Client: What surface of the target does the binder cover?

Consultant: A largely helical face of a DUF2507 domain-containing protein from Priestia, with adjoining loops and a stretch of strand. All structures and binding effects here are computed predictions, with no laboratory measurement behind them.

Client: The target sequence is: MEQREKQELDSLEEVEKEEERPSVTLEETIPLFGYELLRDIVLPDILGKETDNISYWAGKNIARVYPQPSLADLQTFFIRAGWGTLTLKKEQRSSLEFELSGPSVERRLHNKETCSFQLEAGFLAEQIQAQKGYTAEAEQWKKHRNKVVLSIVYDRRDILV

The starting minibinder is: PSEEEADRIVDRYFNSPEFKRASGLTRRERERQQRTFRSFLKRFEGGEEFTAKDALRAYLLLPLPSKTREGEEIADDLLRELLEAIAA

In silico complex, binder last:
Amino acid sequence: MEQREKQELDSLEEVEKEEERPSVTLEETIPLFGYELLRDIVLPDILGKETDNISYWAGKNIARVYPQPSLADLQTFFIRAGWGTLTLKKEQRSSLEFELSGPSVERRLHNKETCSFQLEAGFLAEQIQAQKGYTAEAEQWKKHRNKVVLSIVYDRRDILV
Amino acid sequence: PSEEEADRIVDRYFNSPEFKRASGLTRRERERQQRTFRSFLKRFEGGEEFTAKDALRAYLLLPLPSKTREGEEIADDLLRELLEAIAA
Repeated sequence: MEQREKQELDSLEEVEKEEERPSVTLEETIPLFGYELLRDIVLPDILGKETDNISYWAGKNIARVYPQPSLADLQTFFIRAGWGTLTLKKEQRSSLEFELSGPSVERRLHNKETCSFQLEAGFLAEQIQAQKGYTAEAEQWKKHRNKVVLSIVYDRRDILV
Repeated sequence: PSEEEADRIVDRYFNSPEFKRASGLTRRERERQQRTFRSFLKRFEGGEEFTAKDALRAYLLLPLPSKTREGEEIADDLLRELLEAIAA
């Protein structure tokens, strides 16, 4: 009885220690409804018709506060932020095509009155600009089945100094 | 008309050295944001009611960092000048 109690306590301690090192765990999560309430209802009510444009700039600002120097860092940030699973699908001469997927993305796509992915688009554009050293911007996001396509274009002639 | 004056004011601010420095945006990004901001203003020149929420949205549309004193001062000056031009 005492041995099982200590083993359970040790197991809980180990879980907490591991969860502090890796990304967000179940003990650090919130309900998706709470996230959606703030993101897809409250924010658009405040921002109105300008939601997409303001969100794009806000995404660029977030990227400046939280620079992500690699693709792996970007993917980890998207999971931590609850934005979904980010996958690089195509790399072309002057563009990158990302795919955004996962349960939170699928749920948000079903609420099309307030659904916007411009926050993620602005974030990605700024990060790609910093990583590549060229001016970058996002094209309008596109729905593809239950996923989102985020295309970042950059101009190799517009070098950042 | 006041529309032409508003366009001139916006163009002057978005292309000023202070605005370029404070925004940290590239030329293409700044031009895109300028078009976005002008489109927003044109809704109210077309007779749409300008509310207190629209004033907030106007501030948030400007590509100026909220945590810098310079960015806030530029935004305030731009919006004050626009409001004076519309009232004239």

Does the binder stick better with glutamine in place of both its Arg32, in helix 3, and its Lys53, in helix 4?

Consultant: No, predicted binding is worse, and the candidate cannot be placed reliably. Arg32 forms a salt bridge with target Glu137 and a hydrogen bond to the backbone of target Ala138, while Lys53 only grazes target Asp45. Losing arginine's charge and reach is the likelier cause, though the changes come together. The start remains the working design.

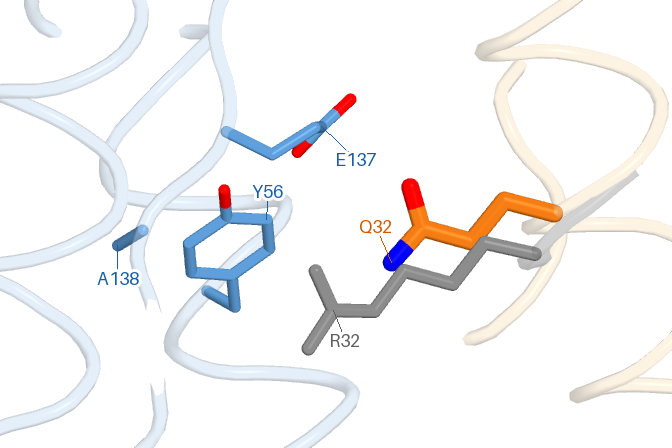
Glutamine in place of Arg32 near target Tyr56, Glu137 and Ala138, with the old side chain gray, the new one orange and target residues blue. Here and below, any dashes link polar atoms that lie close in one sampled model; the text follows the consensus of the predictions, so the two can differ.

Client: Claim: arginine in place of Glu29, in helix 3, makes a better binder. Agree or disagree?

Consultant: Disagree; it is predicted to bind far worse, with no dependable pose. Glu29 pairs with target Lys60, despite lying near the like-charged target Glu126. Reversing the charge probably turns that attraction into repulsion. Glu29 stays.

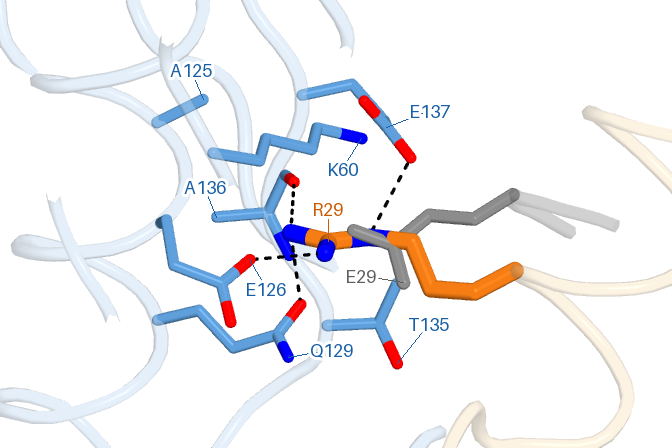
Arginine in place of Glu29, with target residues including Lys60, Glu126 and Gln129.

Client: Is tyrosine in place of Arg43, also in helix 3, predicted to be an improvement?

Consultant: No, a step backward. Arg43 sits near the like-charged target Lys49 but bridges to target Glu50. Tyrosine rests against Lys49 and forfeits the bridge, and binder Thr26 loses touch with target Thr135. The charge pair seems worth more than the new packing, so Arg43 stays.

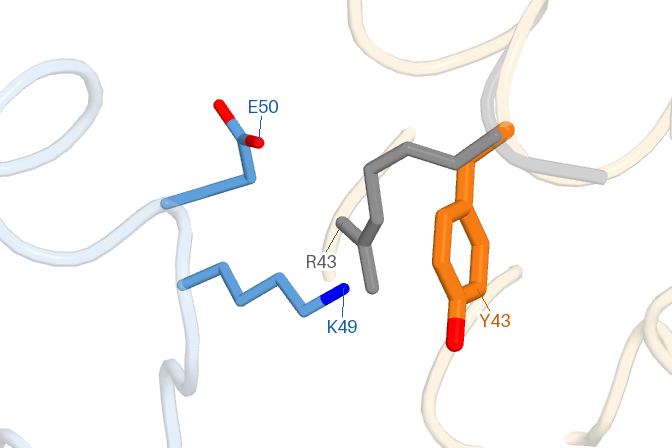
Tyrosine in place of Arg43, beside target Lys49 and Glu50.

Client: Does binding improve with lysine in place of Arg28 in helix 3, plus valine in place of Arg57 and tryptophan in place of Pro63 in helix 4?

Consultant: Yes, predicted binding improves, and this becomes the working design. Locally, I mostly see losses. Lys28 lacks arginine's salt bridges to target Glu137 and Asp155. Val57 meets target Glu50 but gives up hydrogen bonds to the backbone of target Ile46 and Leu47. Pro63 lies against target Trp57, whereas Trp63 has no lasting partner.

Elsewhere, binder Glu29 and Arg32 settle against target Trp57, and binder Lys53 bonds to the backbone of target Asp45. The binder may be seated differently, but this candidate alone cannot credit any one change.

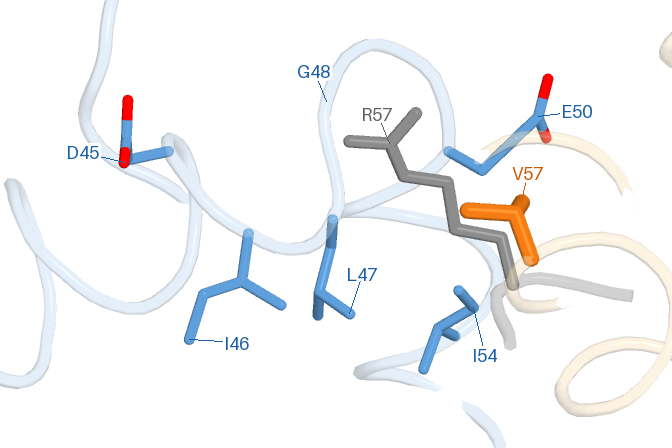
Valine in place of Arg57, with target residues including Ile46, Leu47, Glu50 and Ile54.

Client: Claim: asparagine in place of Lys28, with arginine in place of the binder's loop residue Glu48, beats the working design. Agree?

Consultant: Disagree; the prediction is about equal. Both lysine and asparagine merely brush the area around target Thr135. Glu48 hardly reaches target Lys49, and Arg48 finds no consistent contact. Little seems to be at stake in either swap, and neither is kept.

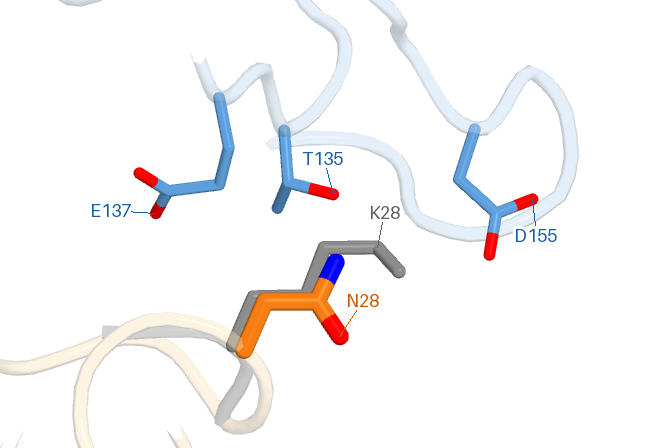
Asparagine in place of Lys28, near target Thr135, Glu137 and Asp155.

Client: Would alanine in place of Glu29 and glutamate in place of Gln33, both in helix 3, be an improvement?

Consultant: No, a large predicted step backward, without a trustworthy pose. Alanine cannot keep Glu29's bridge to target Lys60 and offers little surface to target Trp57. Glu33 puts a charge where glutamine skims that same ring. Either could hurt, and both are dropped.

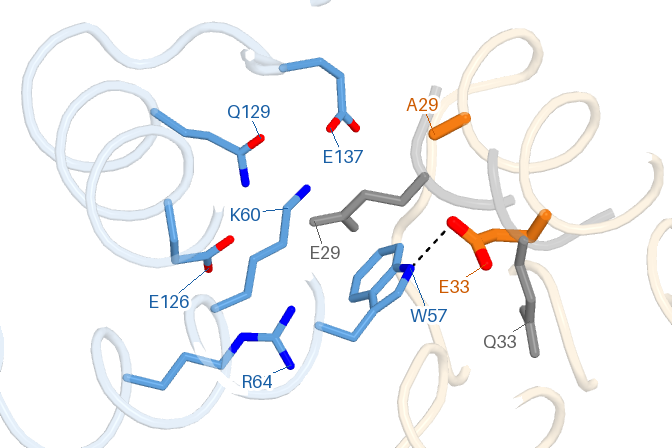
Alanine in place of Glu29 and glutamate in place of Gln33, with target residues including Trp57 and Lys60.

Client: Does methionine in place of Pro65, in helix 4, strengthen binding?

Consultant: No, predicted binding is far worse, so proline stays. Both residues lie against target Trp57. Binder Leu64 gains contact with target Ala58 and binder Lys67 pairs with target Glu126, while binder Leu60 leaves target Ile54. The longer side chain may displace the helix, but these contacts hardly explain so large a drop.

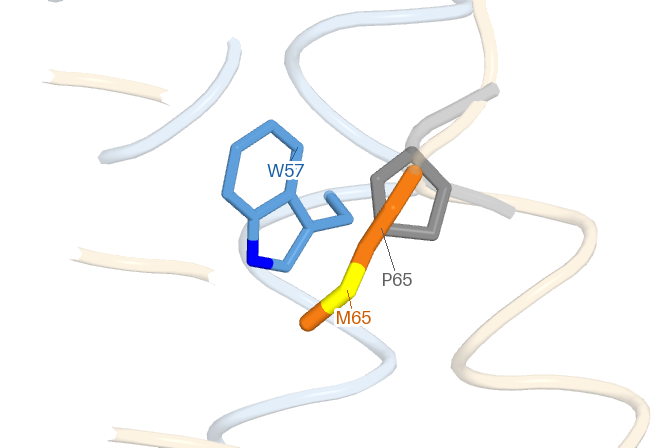
Methionine in place of Pro65, beside target Trp57.

Client: Claim: arginine in place of both Lys28 and Val57 gives a better binder. Agree or disagree?

Consultant: Agree, it is predicted to bind better and becomes the working design. Arg28 regains its bridge to target Glu137 and leans on target Thr135. Arg57 again donates hydrogen bonds to the backbone of target Ile46 and Leu47, with its stem along target Leu47 and Ile54, although binder Lys53 loses its backbone bond.

Only Trp63 now differs from the start. That points to it as the source of the earlier gain, though its own contacts do not show why.

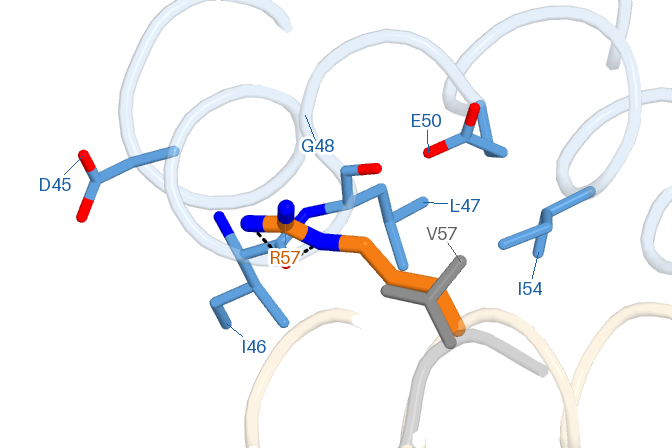
Arginine in place of Val57, with target residues including Ile46, Leu47 and Ile54.

Client: Are phenylalanine in place of Arg28 and tyrosine in place of Arg32 an improvement?

Consultant: No, they are predicted to be roughly equal. Both bridges to target Glu137 disappear, and Phe28 makes only glancing contact. Tyr32, however, keeps the packing with target Tyr56 and Trp57 and hydrogen-bonds to target Asn53, which may compensate. The arginines are retained.

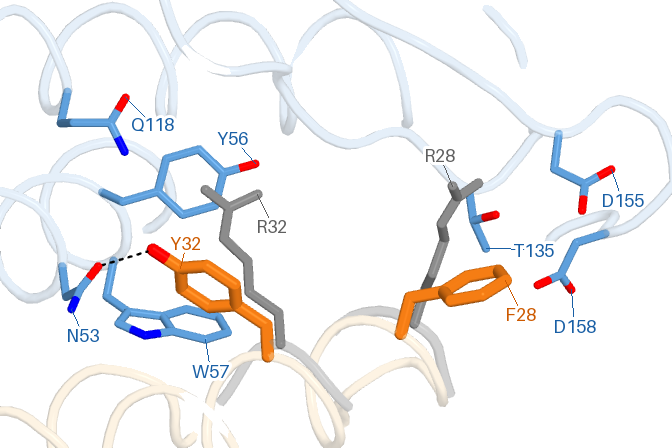
Tyrosine in place of Arg32 and phenylalanine in place of Arg28, with target residues including Asn53, Tyr56, Trp57 and Thr135.

Client: Does it stick better with histidine in place of Arg27 and leucine in place of Phe40 in helix 3, plus tyrosine in place of Arg57?

Consultant: No, the prediction is far worse, and the placement is uncertain. In the working design, Arg27 just reaches target Asp158, Phe40 rests on target Glu50, and Arg57 grips the target backbone. I suspect the loss of that grip most, but the effects cannot be separated. None is kept.

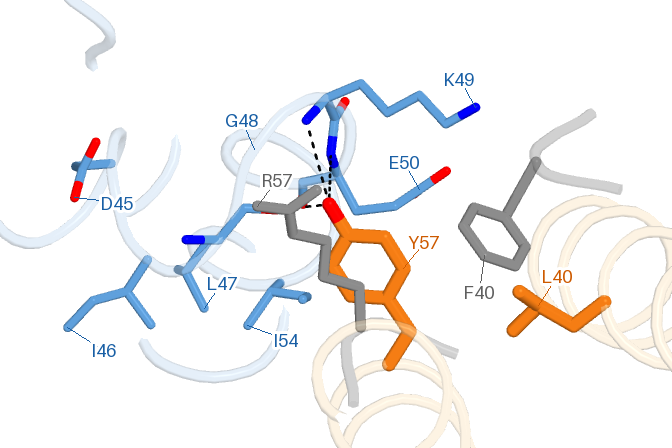
Tyrosine in place of Arg57 and leucine in place of Phe40, with target residues including Ile46, Leu47 and Glu50.

Client: Claim: leucine in place of Arg27, with methionine in place of Pro65, binds better. Agree?

Consultant: Disagree; it is expected to bind far worse, and both are discarded. Leu27 loses arginine's faint contact with target Asp158, while Met65 still meets target Trp57. Methionine's earlier showing alone makes it the likelier culprit.

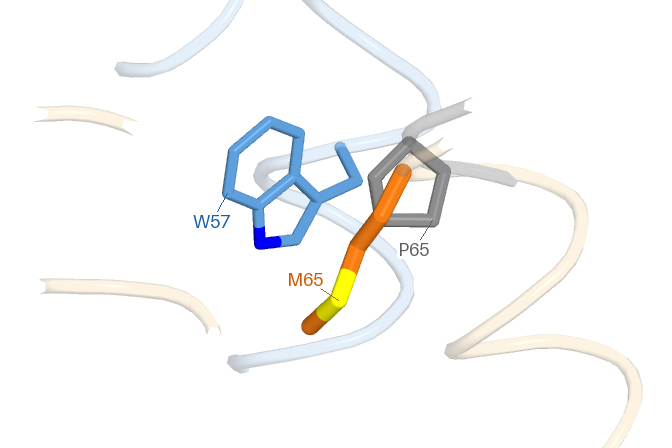
Methionine in place of Pro65, next to target Trp57.

Client: Would tyrosine in place of Glu29, with phenylalanine in place of Leu61 in helix 4, be an improvement?

Consultant: No, a large predicted setback, with no credible pose. Tyrosine removes the charge facing target Lys60. Leu61 nestles among target Glu50, Asn53 and Ile54, where a ring may be too bulky. The blame could be shared, and the working design stands.

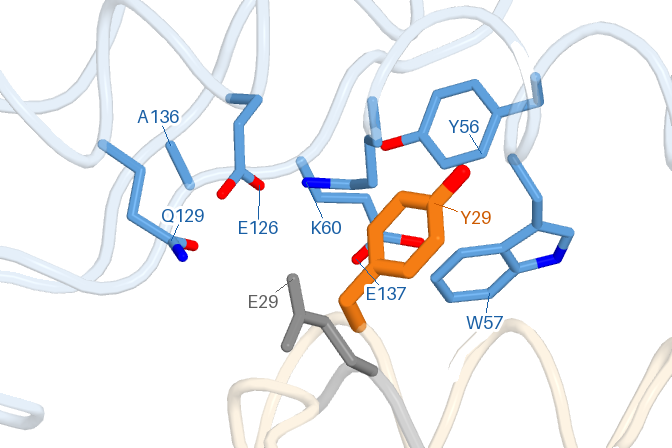
Tyrosine in place of Glu29, laid onto the earlier design's pose, with target residues including Trp57, Lys60 and Glu126.

Client: Does lysine in place of both Arg57 and Leu60, in helix 4, help binding?

Consultant: No, predicted binding falls sharply, so neither is kept. The binder's Lys57 touches target Leu47 and Glu50 without making the backbone bonds, suggesting that positive charge alone is insufficient. The binder's Lys60 still meets target Ile54, but brings a charge to a greasy spot.

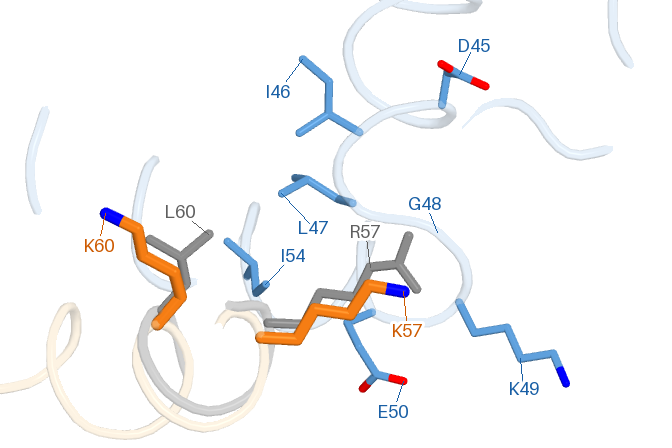
Lysine in place of Arg57 and Leu60, with target residues including Leu47, Glu50 and Ile54.

Client: Claim: phenylalanine in place of Arg57, by itself, binds better. Agree or disagree?

Consultant: Disagree; it is predicted to bind far worse. The ring lies against target Ile46, Leu47 and Glu50 but cannot donate hydrogen bonds. Packing apparently cannot replace arginine's hold on the backbone, which valine also lacked. Arg57 stays.

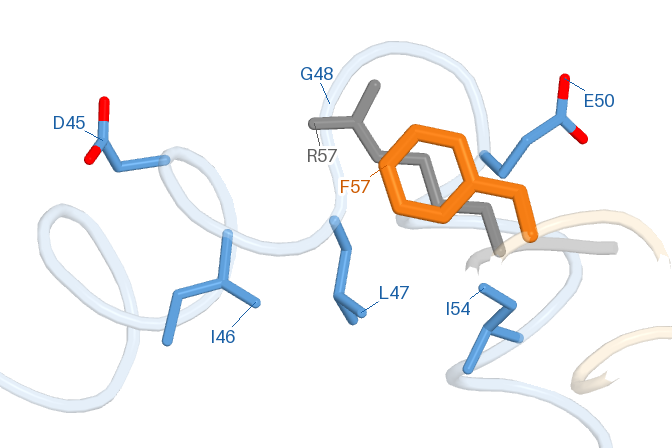
Phenylalanine in place of Arg57, with target residues including Ile46, Leu47 and Glu50.

Client: Is leucine in place of Asp11, in helix 1, an improvement?

Consultant: Yes, a predicted improvement, and it joins the working design. Neither residue has a regular contact with the target, yet binder Arg28 now presses against target Glu137, and binder Glu29 hydrogen-bonds to target Gln129. Leucine favors helices and may steady the fold, though that is an inference.

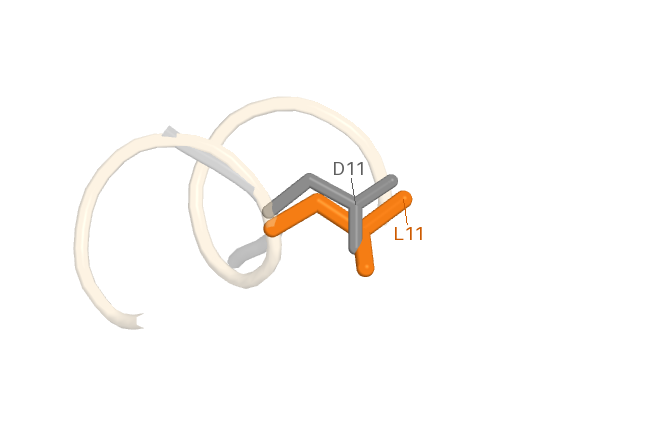
Leucine in place of Asp11, with no target residue close enough to be drawn.

Client: Does binding improve with leucine in place of Gln33 and serine in place of Pro65?

Consultant: Yes, predicted binding improves, and both are carried forward. Leu33 sits firmly against target Trp57, which glutamine only skims, and the small Ser65 keeps proline's contact with it. Binder Leu25 and Leu64 also close onto the ring as binder Arg32 leaves it. A more hydrophobic surround plausibly suits tryptophan, but neither change is tested alone.

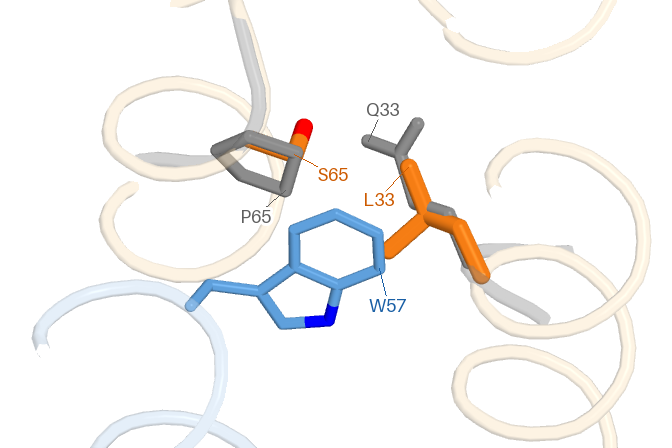
Serine in place of Pro65 and leucine in place of Gln33, around target Trp57.

Client: Which design is best overall?

Consultant: That last candidate, carrying Leu11, Leu33, Trp63 and Ser65. It has a confidently modelled interface and is predicted to bind far better than the start.

Its sequence is: PSEEEADRIVLRYFNSPEFKRASGLTRRERERLQRTFRSFLKRFEGGEEFTAKDALRAYLLLWLSSKTREGEEIADDLLRELLEAIAA

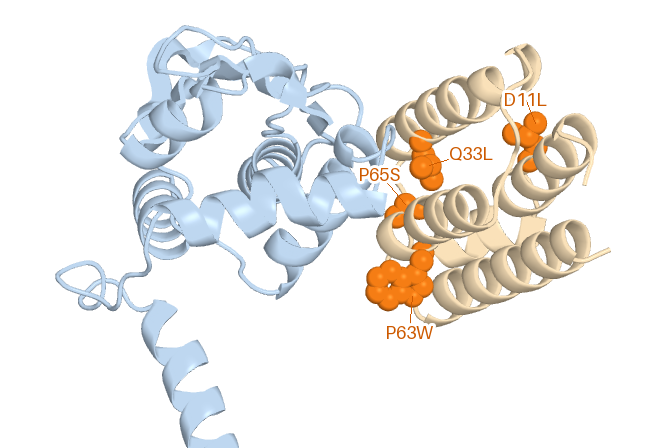
The whole final complex, with the target pale blue, the binder pale orange and side chains that differ from the start as orange spheres.

Client: So what does this target want from a binder?

Consultant: The predictions favor a hydrophobic center with specific polar contacts around it. Binder Leu25, Leu33 and Leu64 surround target Trp57, with a small residue at binder position 65, while binder Leu60 and Leu61 cover target Ile54.

Around that center, they favor binder Arg57 for the backbone of target Ile46 and Leu47, binder Glu29 for target Lys60, and binder Arg43 for target Glu50. Binder Arg28 and Arg32 suit target Glu137, although an aromatic pair does about as well. Binder Leu11 and Trp63 also appear to help, probably indirectly.

In the binder, they argue against methionine at 65, an aromatic ring at 57, tyrosine at 43, and giving up the negative charge at 29.